The target is an anti-sigma factor antagonist from Streptomyces: MTELPCPPFTVGVEAVQGAVRLRLAGDLDYDTSDLLVERAQECLADGPGPRDLFLDCSGLRLCDSTGVSSLLLIHRGTTSRGVALHLENPPDFLRRMLDITGTARLFVLDGADRRTGQEGTPPAPSG

The starting binder is a nanobody of 119 residues: QLQLVESGGGLVQPGGSLRLSCEASGFTFSRNAMYWYRQAPGKQRELVAFIVSERLIDYADSVKGRFTISRDNAKNTVYLQMNSLRPEDTAIYYCVTLFVTSSDAELYWGKGTPVTVSS

Computed backbone of the complex, before any changes:
């Protein structure tokens, strides 16, 4: 099966009161992971800062080990600021990678599982 | 085939140092994240550190400031410099990578190199 040409990786930013949502599209890999990390750090550094950071993964076509590692690094950044990191619409391959690395519990998956009233920083990855 | 071979483990006194090495083959080393996990007796495996590049490095809180991960892409080797070692660092240390194919992903583990920190 011939794959269609893909755009590069893109990150769309949407700020809503108390939350920031990053829409991911394309391939999250060695060549693109820096872009995602940079955008997430910018959102965490801005103004009053969000309570929640959402990564909408519905447009994510590929994620390799560098992509997973970038998500872990973003989690560290959100933890240090008391921000909940949510992965919305994670494709099955991403869920699998988070499971086998033992890191799935670091994230709020599917958005619907966001913990109401969480004020403390989640523990740093011990993993 | 994909292989990860650790070395550099041993017996050391508290406060001492060890440098672990992991030589990798069978995949594009420079484009893959490399991980160090450890497993202490009776405990589950835990992630200690990972490296993608100079700008994408992280550590478990328990080792931050004492351990340094690095890589040499020309030698397909990842290192873990362990300083100020404590008895709690006693574990088998594993070199790990996440290998992703078109529709699946697998963790590949080295055989491990034991580190014992005791007085």
């Amino acid at each position: 099966m011939t794959e269609l040409p893909c755009p590069p990786f893109t990150v769309g930013v949407e700020a809503v009161q108390g939350a920031v949502r990053l829409r991911l599209a394309g391939d999250l890999d060695y060549d693109t992971s820096d872009l995602l990390v940079e955008r997430a750090q910018e959102c965490l550094a801005d103004g009053p800062g969000p309570r929640d950071l959402f990564l909408d993964c519905s447009g994510l076509r590929l994620c390799d080990s560098t992509g997973v590692s970038s998500l872990l690094l973003i989690h560290r950044g959100t933890t240090s600021r008391g921000v909940a990191l949510h992965l919305e619409n994670p494709p099955d391959f991403l869920r699998r990678m988070l499971d086998i690395t033992g890191t799935a519990r670091l994230f709020v998956l599917d958005g619907a599982d966001r913990r109401t009233g969480q004020e403390g920083t989640p523990p740093a990855p011990s993993g | 085939q994909l292989q990860l071979v650790e070395s550099g483990g041993g017996l050391v006194q508290p406060g001492g140092s060890l440098r672990l090495s992991c030589e990798a083959s069978g995949f594009t080393f420079s484009r893959n994240a490399m991980y160090w996990y450890r497993q202490a007796p009776g405990k589950q495996r835990e992630l200690v550190a990972f490296i993608v590049s100079e700008r994408l490095i992280d550590y478990a809180d328990s080792v931050k400031g004492r351990f340094t991960i690095s890589r040499d892409n020309a030698k397909n080797t990842v290192y873990l410099q362990m300083n100020s070692l404590r008895p709690e660092d006693t574990a088998i240390y594993y070199c790990v990578t996440l290998f992703v194919t078109s529709s699946d992903a697998e963790l590949y583990w080295g055989k491990g190199t034991p580190v014992t920190v005791s007085s």

The site is mostly helical. Target residues Ser65 to Arg76 form its center, with Tyr30 and Asp31 on a loop to one side and a largely nonpolar patch, including Met97 and Ile100, to the other. The nanobody's CDR1 and CDR2 loops cover the central helix and the target loop, while CDR3 reaches the patch. Residues are numbered sequentially along each chain, not by an antibody scheme.

Every structure and every statement about binding here comes from computation, not experiment. Each mutant is compared with its parent, the best design so far.

The first mutant, L107F in CDR3, ranks lower than the parent and is set aside. Binder Leu107 rests against target Ile100 and Thr101, and phenylalanine keeps those partners, but binder Leu98 loses its contact with Ile100. The larger ring may disturb its neighbor's packing without reaching any new surface.

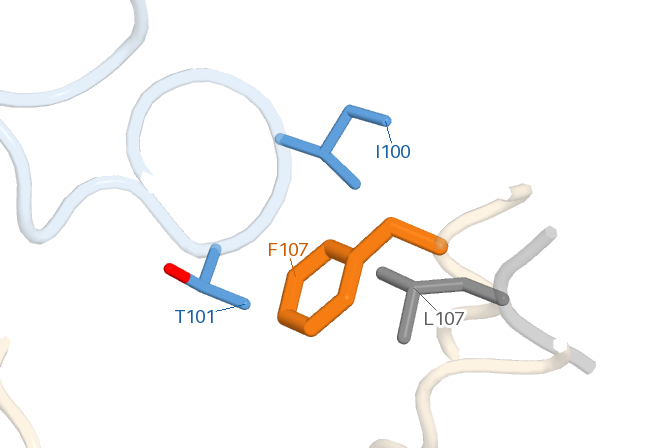
The L107F swap beside target Ile100 and Thr101, with the old side chain in gray, the new one in orange and target residues in blue. Throughout, dashed lines are the polar contacts of just the one model drawn; a bond that most other predictions lack is treated as absent in the text.

Together, the CDR3 swaps T101S and A105I are expected to enhance affinity greatly, and this mutant becomes the parent. Binder position 101 has no lasting contact with the target before or after. At binder position 105, alanine meets only target Met97, whereas isoleucine lies against Phe93, Arg96 and Met97 and forms a backbone hydrogen bond with Arg96. Binder Asp104 gives up its salt bridge to that arginine. Fuller burial of the nonpolar patch probably outweighs this loss, although the paired swaps cannot be separated here.

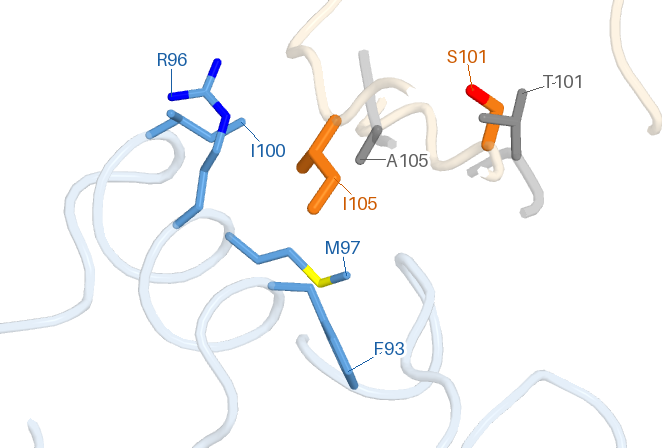
A105I and T101S, with target Phe93, Arg96, Met97 and Ile100.

A mutant combining I57L in CDR2 with F99I and I105N in CDR3 ranks higher, so all three swaps are carried forward. Binder Leu57 grazes target Arg76 as well as Leu73, and binder Leu56 gains packing against target Ser69. Binder position 99 makes no persistent contact in either form, and Asn105 loses the contacts that isoleucine made. These changes do not readily explain the gain, and a favorable combination need not be favorable in every part.

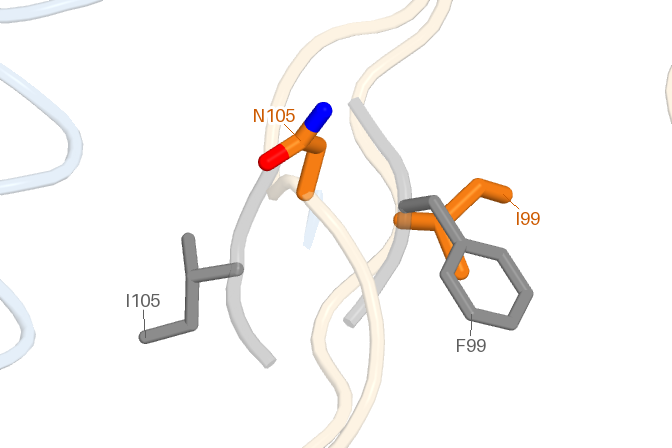
I105N and F99I, with the old binder laid onto the new pose and no target residue near enough to draw.

With Y35L, F50K and E106L, the nanobody is far less likely to bind, by the model, and the parent stays. In the parent, Tyr35 hydrogen-bonds to target Ser69 and the backbone of Ser65, Phe50 covers target Ser69, Leu72 and Leu73, and Glu106 only brushes target Ile100. The mutant cannot be placed reliably on the target, so any explanation rests on the old contacts. Leucine lacks tyrosine's hydroxyl, and lysine would bring a charge against nonpolar side chains; either could be costly.

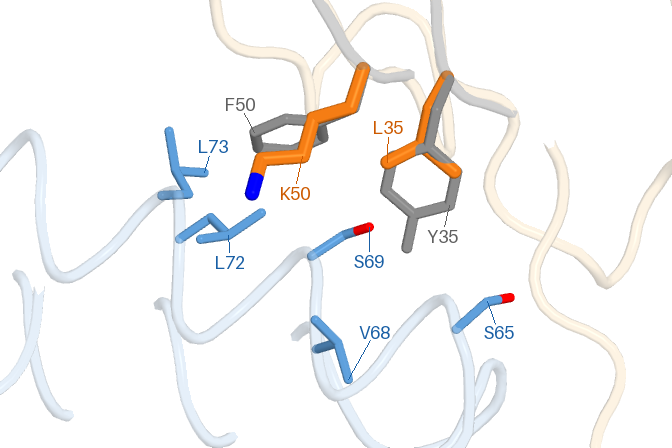
F50K and Y35L laid onto the parent's pose, with target Ser65, Val68, Ser69, Leu72 and Leu73.

The combination of A33R, R55L and L107H is predicted to be very harmful and is dropped. It too yields no trustworthy model of the complex. The parent's Ala33 sits against target Ser65 and makes a backbone hydrogen bond to it, so a long arginine may not fit. Histidine would also put a more polar group beside target Ile100, while binder Arg55 has only a glancing contact with target Leu73 to lose.

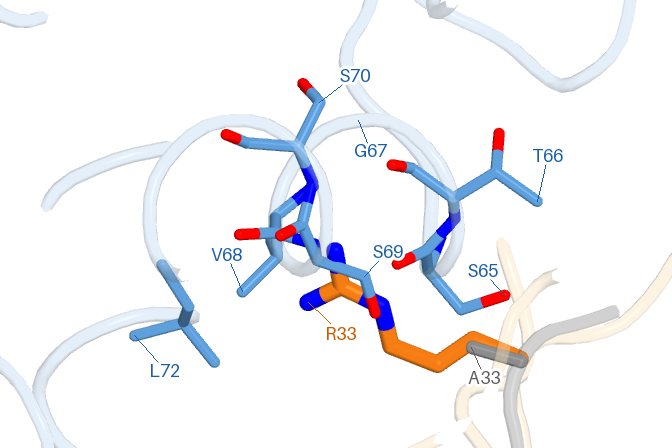
A33R laid onto the parent's pose, with target Ser65 through Ser70 and Leu72.

On its own, R31L in CDR1 is expected to reduce affinity sharply, and arginine is retained. Binder Arg31 lies against target Tyr30 and forms a salt bridge with target Asp31. Leucine preserves the contact with the ring but cannot pair with the carboxylate. Because nothing else is swapped, the result points to the charge pair as an important part of the modelled interface.

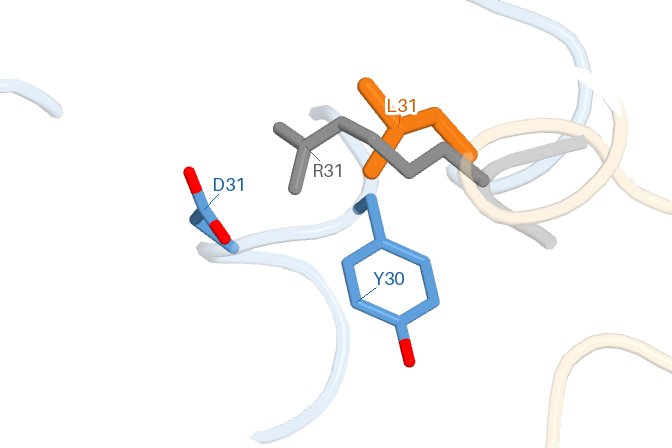
R31L beside target Tyr30 and Asp31.

The mutant carrying F29V, A33I and L56S ranks far lower, leaving the parent in place. Its position on the target is uncertain. Binder Phe29 has no regular partner across the interface, though it may support the shape of CDR1. Isoleucine could crowd the close approach of binder position 33 to target Ser65, and serine is probably too small and polar to replace Leu56 against target Ser69, Ser70 and Leu73.

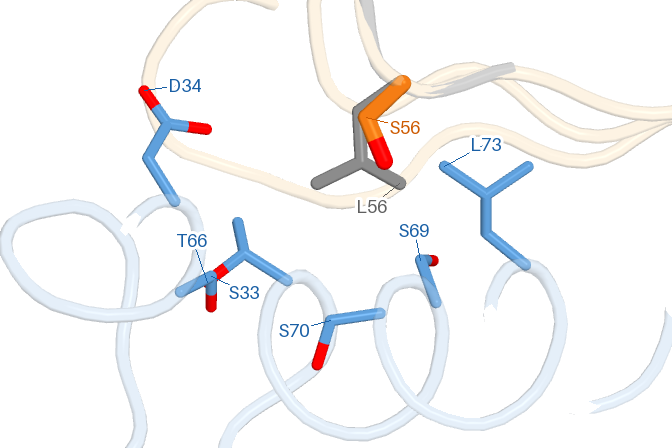
L56S laid onto the parent's pose, with target Ser33, Asp34, Thr66, Ser69, Ser70 and Leu73.

Pairing N32G with D58A is computed to be strongly unfavorable, and neither is kept. Binder Asn32 hydrogen-bonds to target Ser65, which glycine scarcely reaches. Binder Asp58 packs against target Arg76 and forms a salt bridge with it, whereas alanine only skims Leu73 and Arg76. Each swap removes a polar interaction from one end of the central helix, and their shares of the loss are unknown.

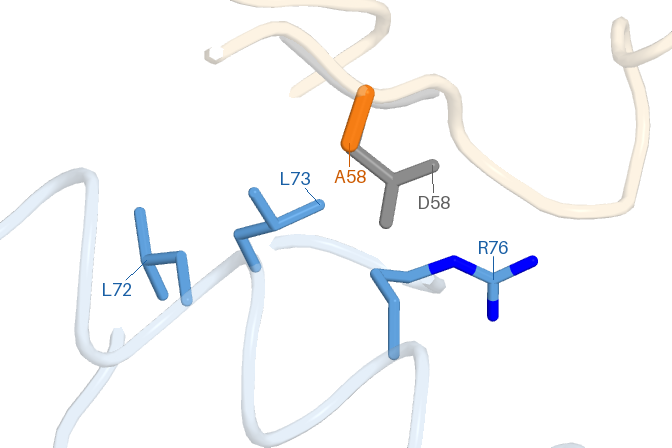
D58A with target Leu72, Leu73 and Arg76.

R31M and L56V together make binding much less likely, by the model, so the parent is unchanged. Methionine loses the salt bridge to target Asp31 and makes only light contact with Tyr30 and Thr66. Valine, shorter than leucine, gives up firm packing on the central helix and just grazes target Asp34 and Leu73. Binder Asp58 gains contact with Leu73, evidently too little to compensate. The result agrees with R31L, though the valine may contribute.

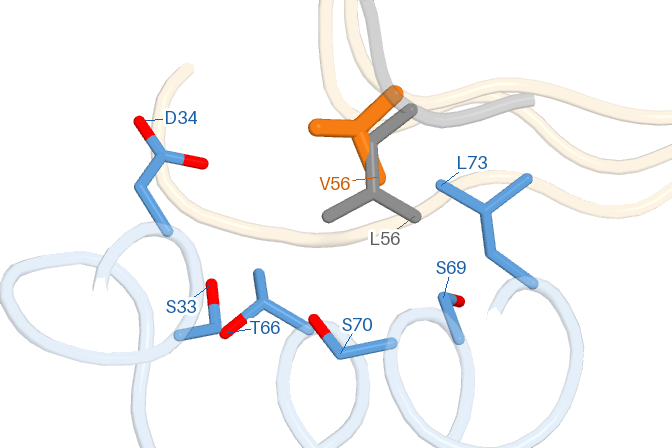
L56V with target Ser33, Asp34, Thr66, Ser69, Ser70 and Leu73.

The single swap L57A is predicted to be very harmful and is rejected. Binder Leu57 hardly touches target Leu73 and Arg76, and alanine still brushes Leu73. The larger changes are in its neighbors: binder Leu56 comes away from target Ser69 and Ser70, and binder Val52 trades target Tyr30 for Ser69. A bulky residue at position 57 probably helps hold CDR2 in shape, which would let it matter with little contact of its own.

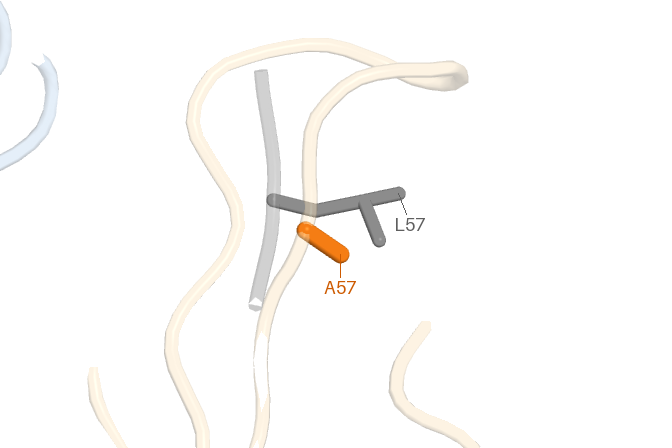
L57A, with no target residue near enough to draw.

Changing CDR2 with V52M, L56Q and L57Y gives a mutant that ranks far lower and is discarded. Binder Met52 keeps target Thr66 and spreads over Ser69, Ser70 and Leu73, but leaves Tyr30. Binder Gln56 hydrogen-bonds to target Asp34 and retains Leu73 while losing Ser69 and Ser70, and Tyr57 remains at the margin. The new contacts look reasonable and do not clearly account for so large a drop.

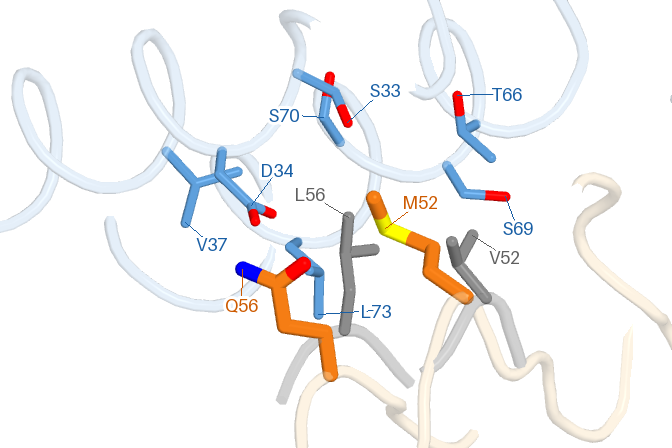
L56Q and V52M with target Ser33, Asp34, Val37, Thr66, Ser69, Ser70 and Leu73.

A33P, L56I and N105A are jointly expected to reduce affinity greatly, and the parent stands. Proline touches target Ser65, Thr66 and Ser69, but the backbone hydrogen bond to Ser65 is gone, consistent with proline's lack of an amide hydrogen. Binder Ile56 keeps target Leu73 and exchanges Ser69 and Ser70 for Ser33. Binder Ala105 picks up target Met97, but any benefit seems to be overwhelmed by the changes at the central helix.

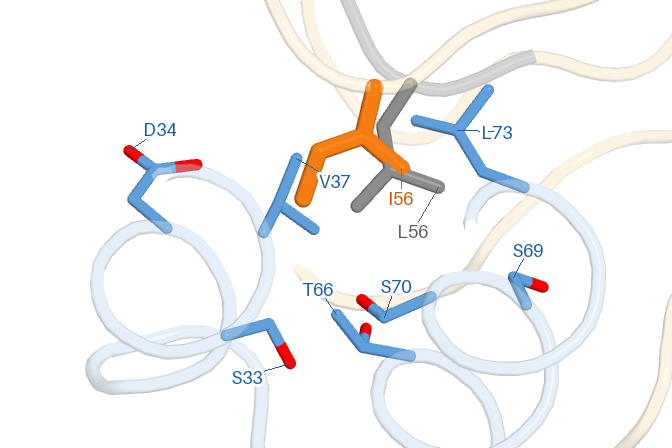
L56I with target Ser33, Asp34, Val37, Thr66, Ser69, Ser70 and Leu73.

The set N32S, L98F and E106K is computed to be highly unfavorable and is not adopted. Binder Ser32 only grazes target Ser65 and Thr66, without asparagine's hydrogen bond. Binder Phe98 keeps target Ser65 and Met97 and adds Ile100 and Thr101, while Lys106 has no stable contact. The missing hydrogen bond or crowding by the ring could be responsible; touching more of the target does not ensure a better fit.

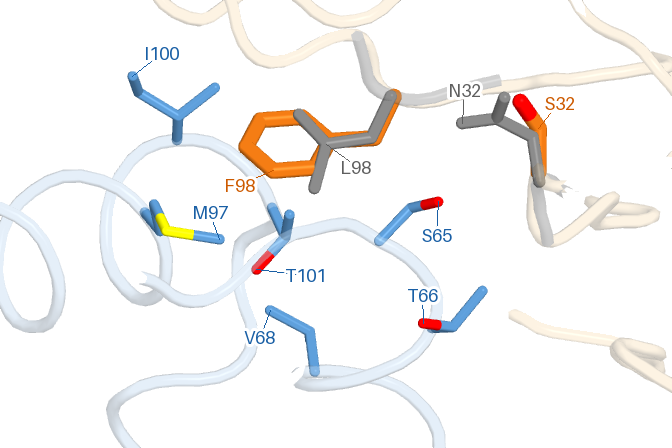
L98F and N32S with target Ser65, Thr66, Val68, Met97, Ile100 and Thr101.

L107V ranks lower, so leucine stays. Valine still meets target Ile100 but no longer reaches Thr101, while binder Asp58 gains packing against target Leu73. Taken with L107F, this suggests that leucine has about the size and shape this spot accommodates, since both a larger and a smaller nonpolar residue fare worse.

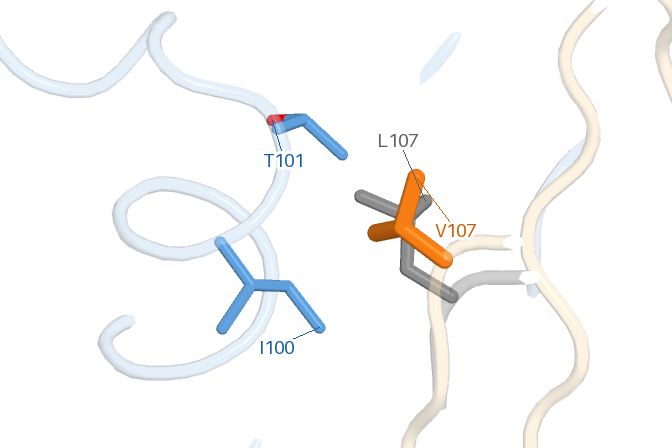
L107V beside target Ile100 and Thr101.

N105I is predicted to be helpful and is carried forward. Where asparagine has no lasting contact, isoleucine packs against target Phe93 and Met97 and restores the backbone hydrogen bond to Arg96. Binder Asp58 also gains contact with target Leu73. This swap isolates position 105 and supports the inference that a large nonpolar side chain suits the patch. It also implies that the earlier mutant containing I105N owed its gain to I57L, F99I or both.

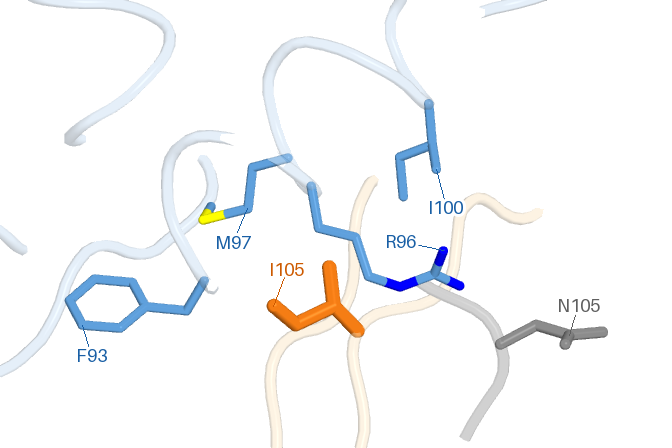
N105I, with the old binder laid onto the new pose beside target Phe93, Arg96, Met97 and Ile100.

This mutant is the best design of the series: QLQLVESGGGLVQPGGSLRLSCEASGFTFSRNAMYWYRQAPGKQRELVAFIVSERLLDYADSVKGRFTISRDNAKNTVYLQMNSLRPEDTAIYYCVTLIVSSSDIELYWGKGTPVTVSS

It differs from the start by I57L, F99I, T101S and A105I, ranks far higher, and has a confidently predicted interface.

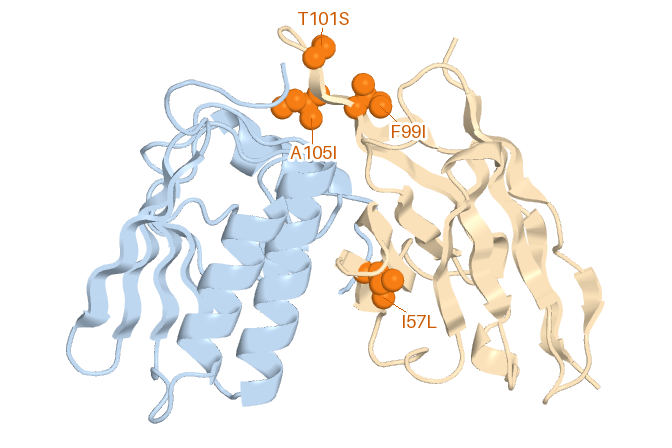
The final complex, with the target in pale blue, the binder in pale orange and the side chains that differ from the start as orange spheres.

Against this target, the predictions favor nonpolar packing framed by specific polar contacts. Single swaps give the clearest evidence: binder position 31 favors arginine opposite target Asp31, position 105 isoleucine against target Phe93 and Met97, and position 107 leucine against target Ile100 and Thr101. Binder position 57 favors leucine over alanine, apparently to support CDR2.

Along the central helix the evidence comes from combined swaps and is less certain. There the predictions favor keeping binder Asn32, a small Ala33 and Tyr35 for hydrogen bonds around target Ser65 and Ser69, binder Phe50, Val52, Leu56 and Leu98 for packing, and binder Asp58 opposite target Arg76. They disfavor removing the salt bridges of Arg31 or Asp58, placing bulk or proline at binder position 33, and changing the size, branching or polarity of the leucines that already fit.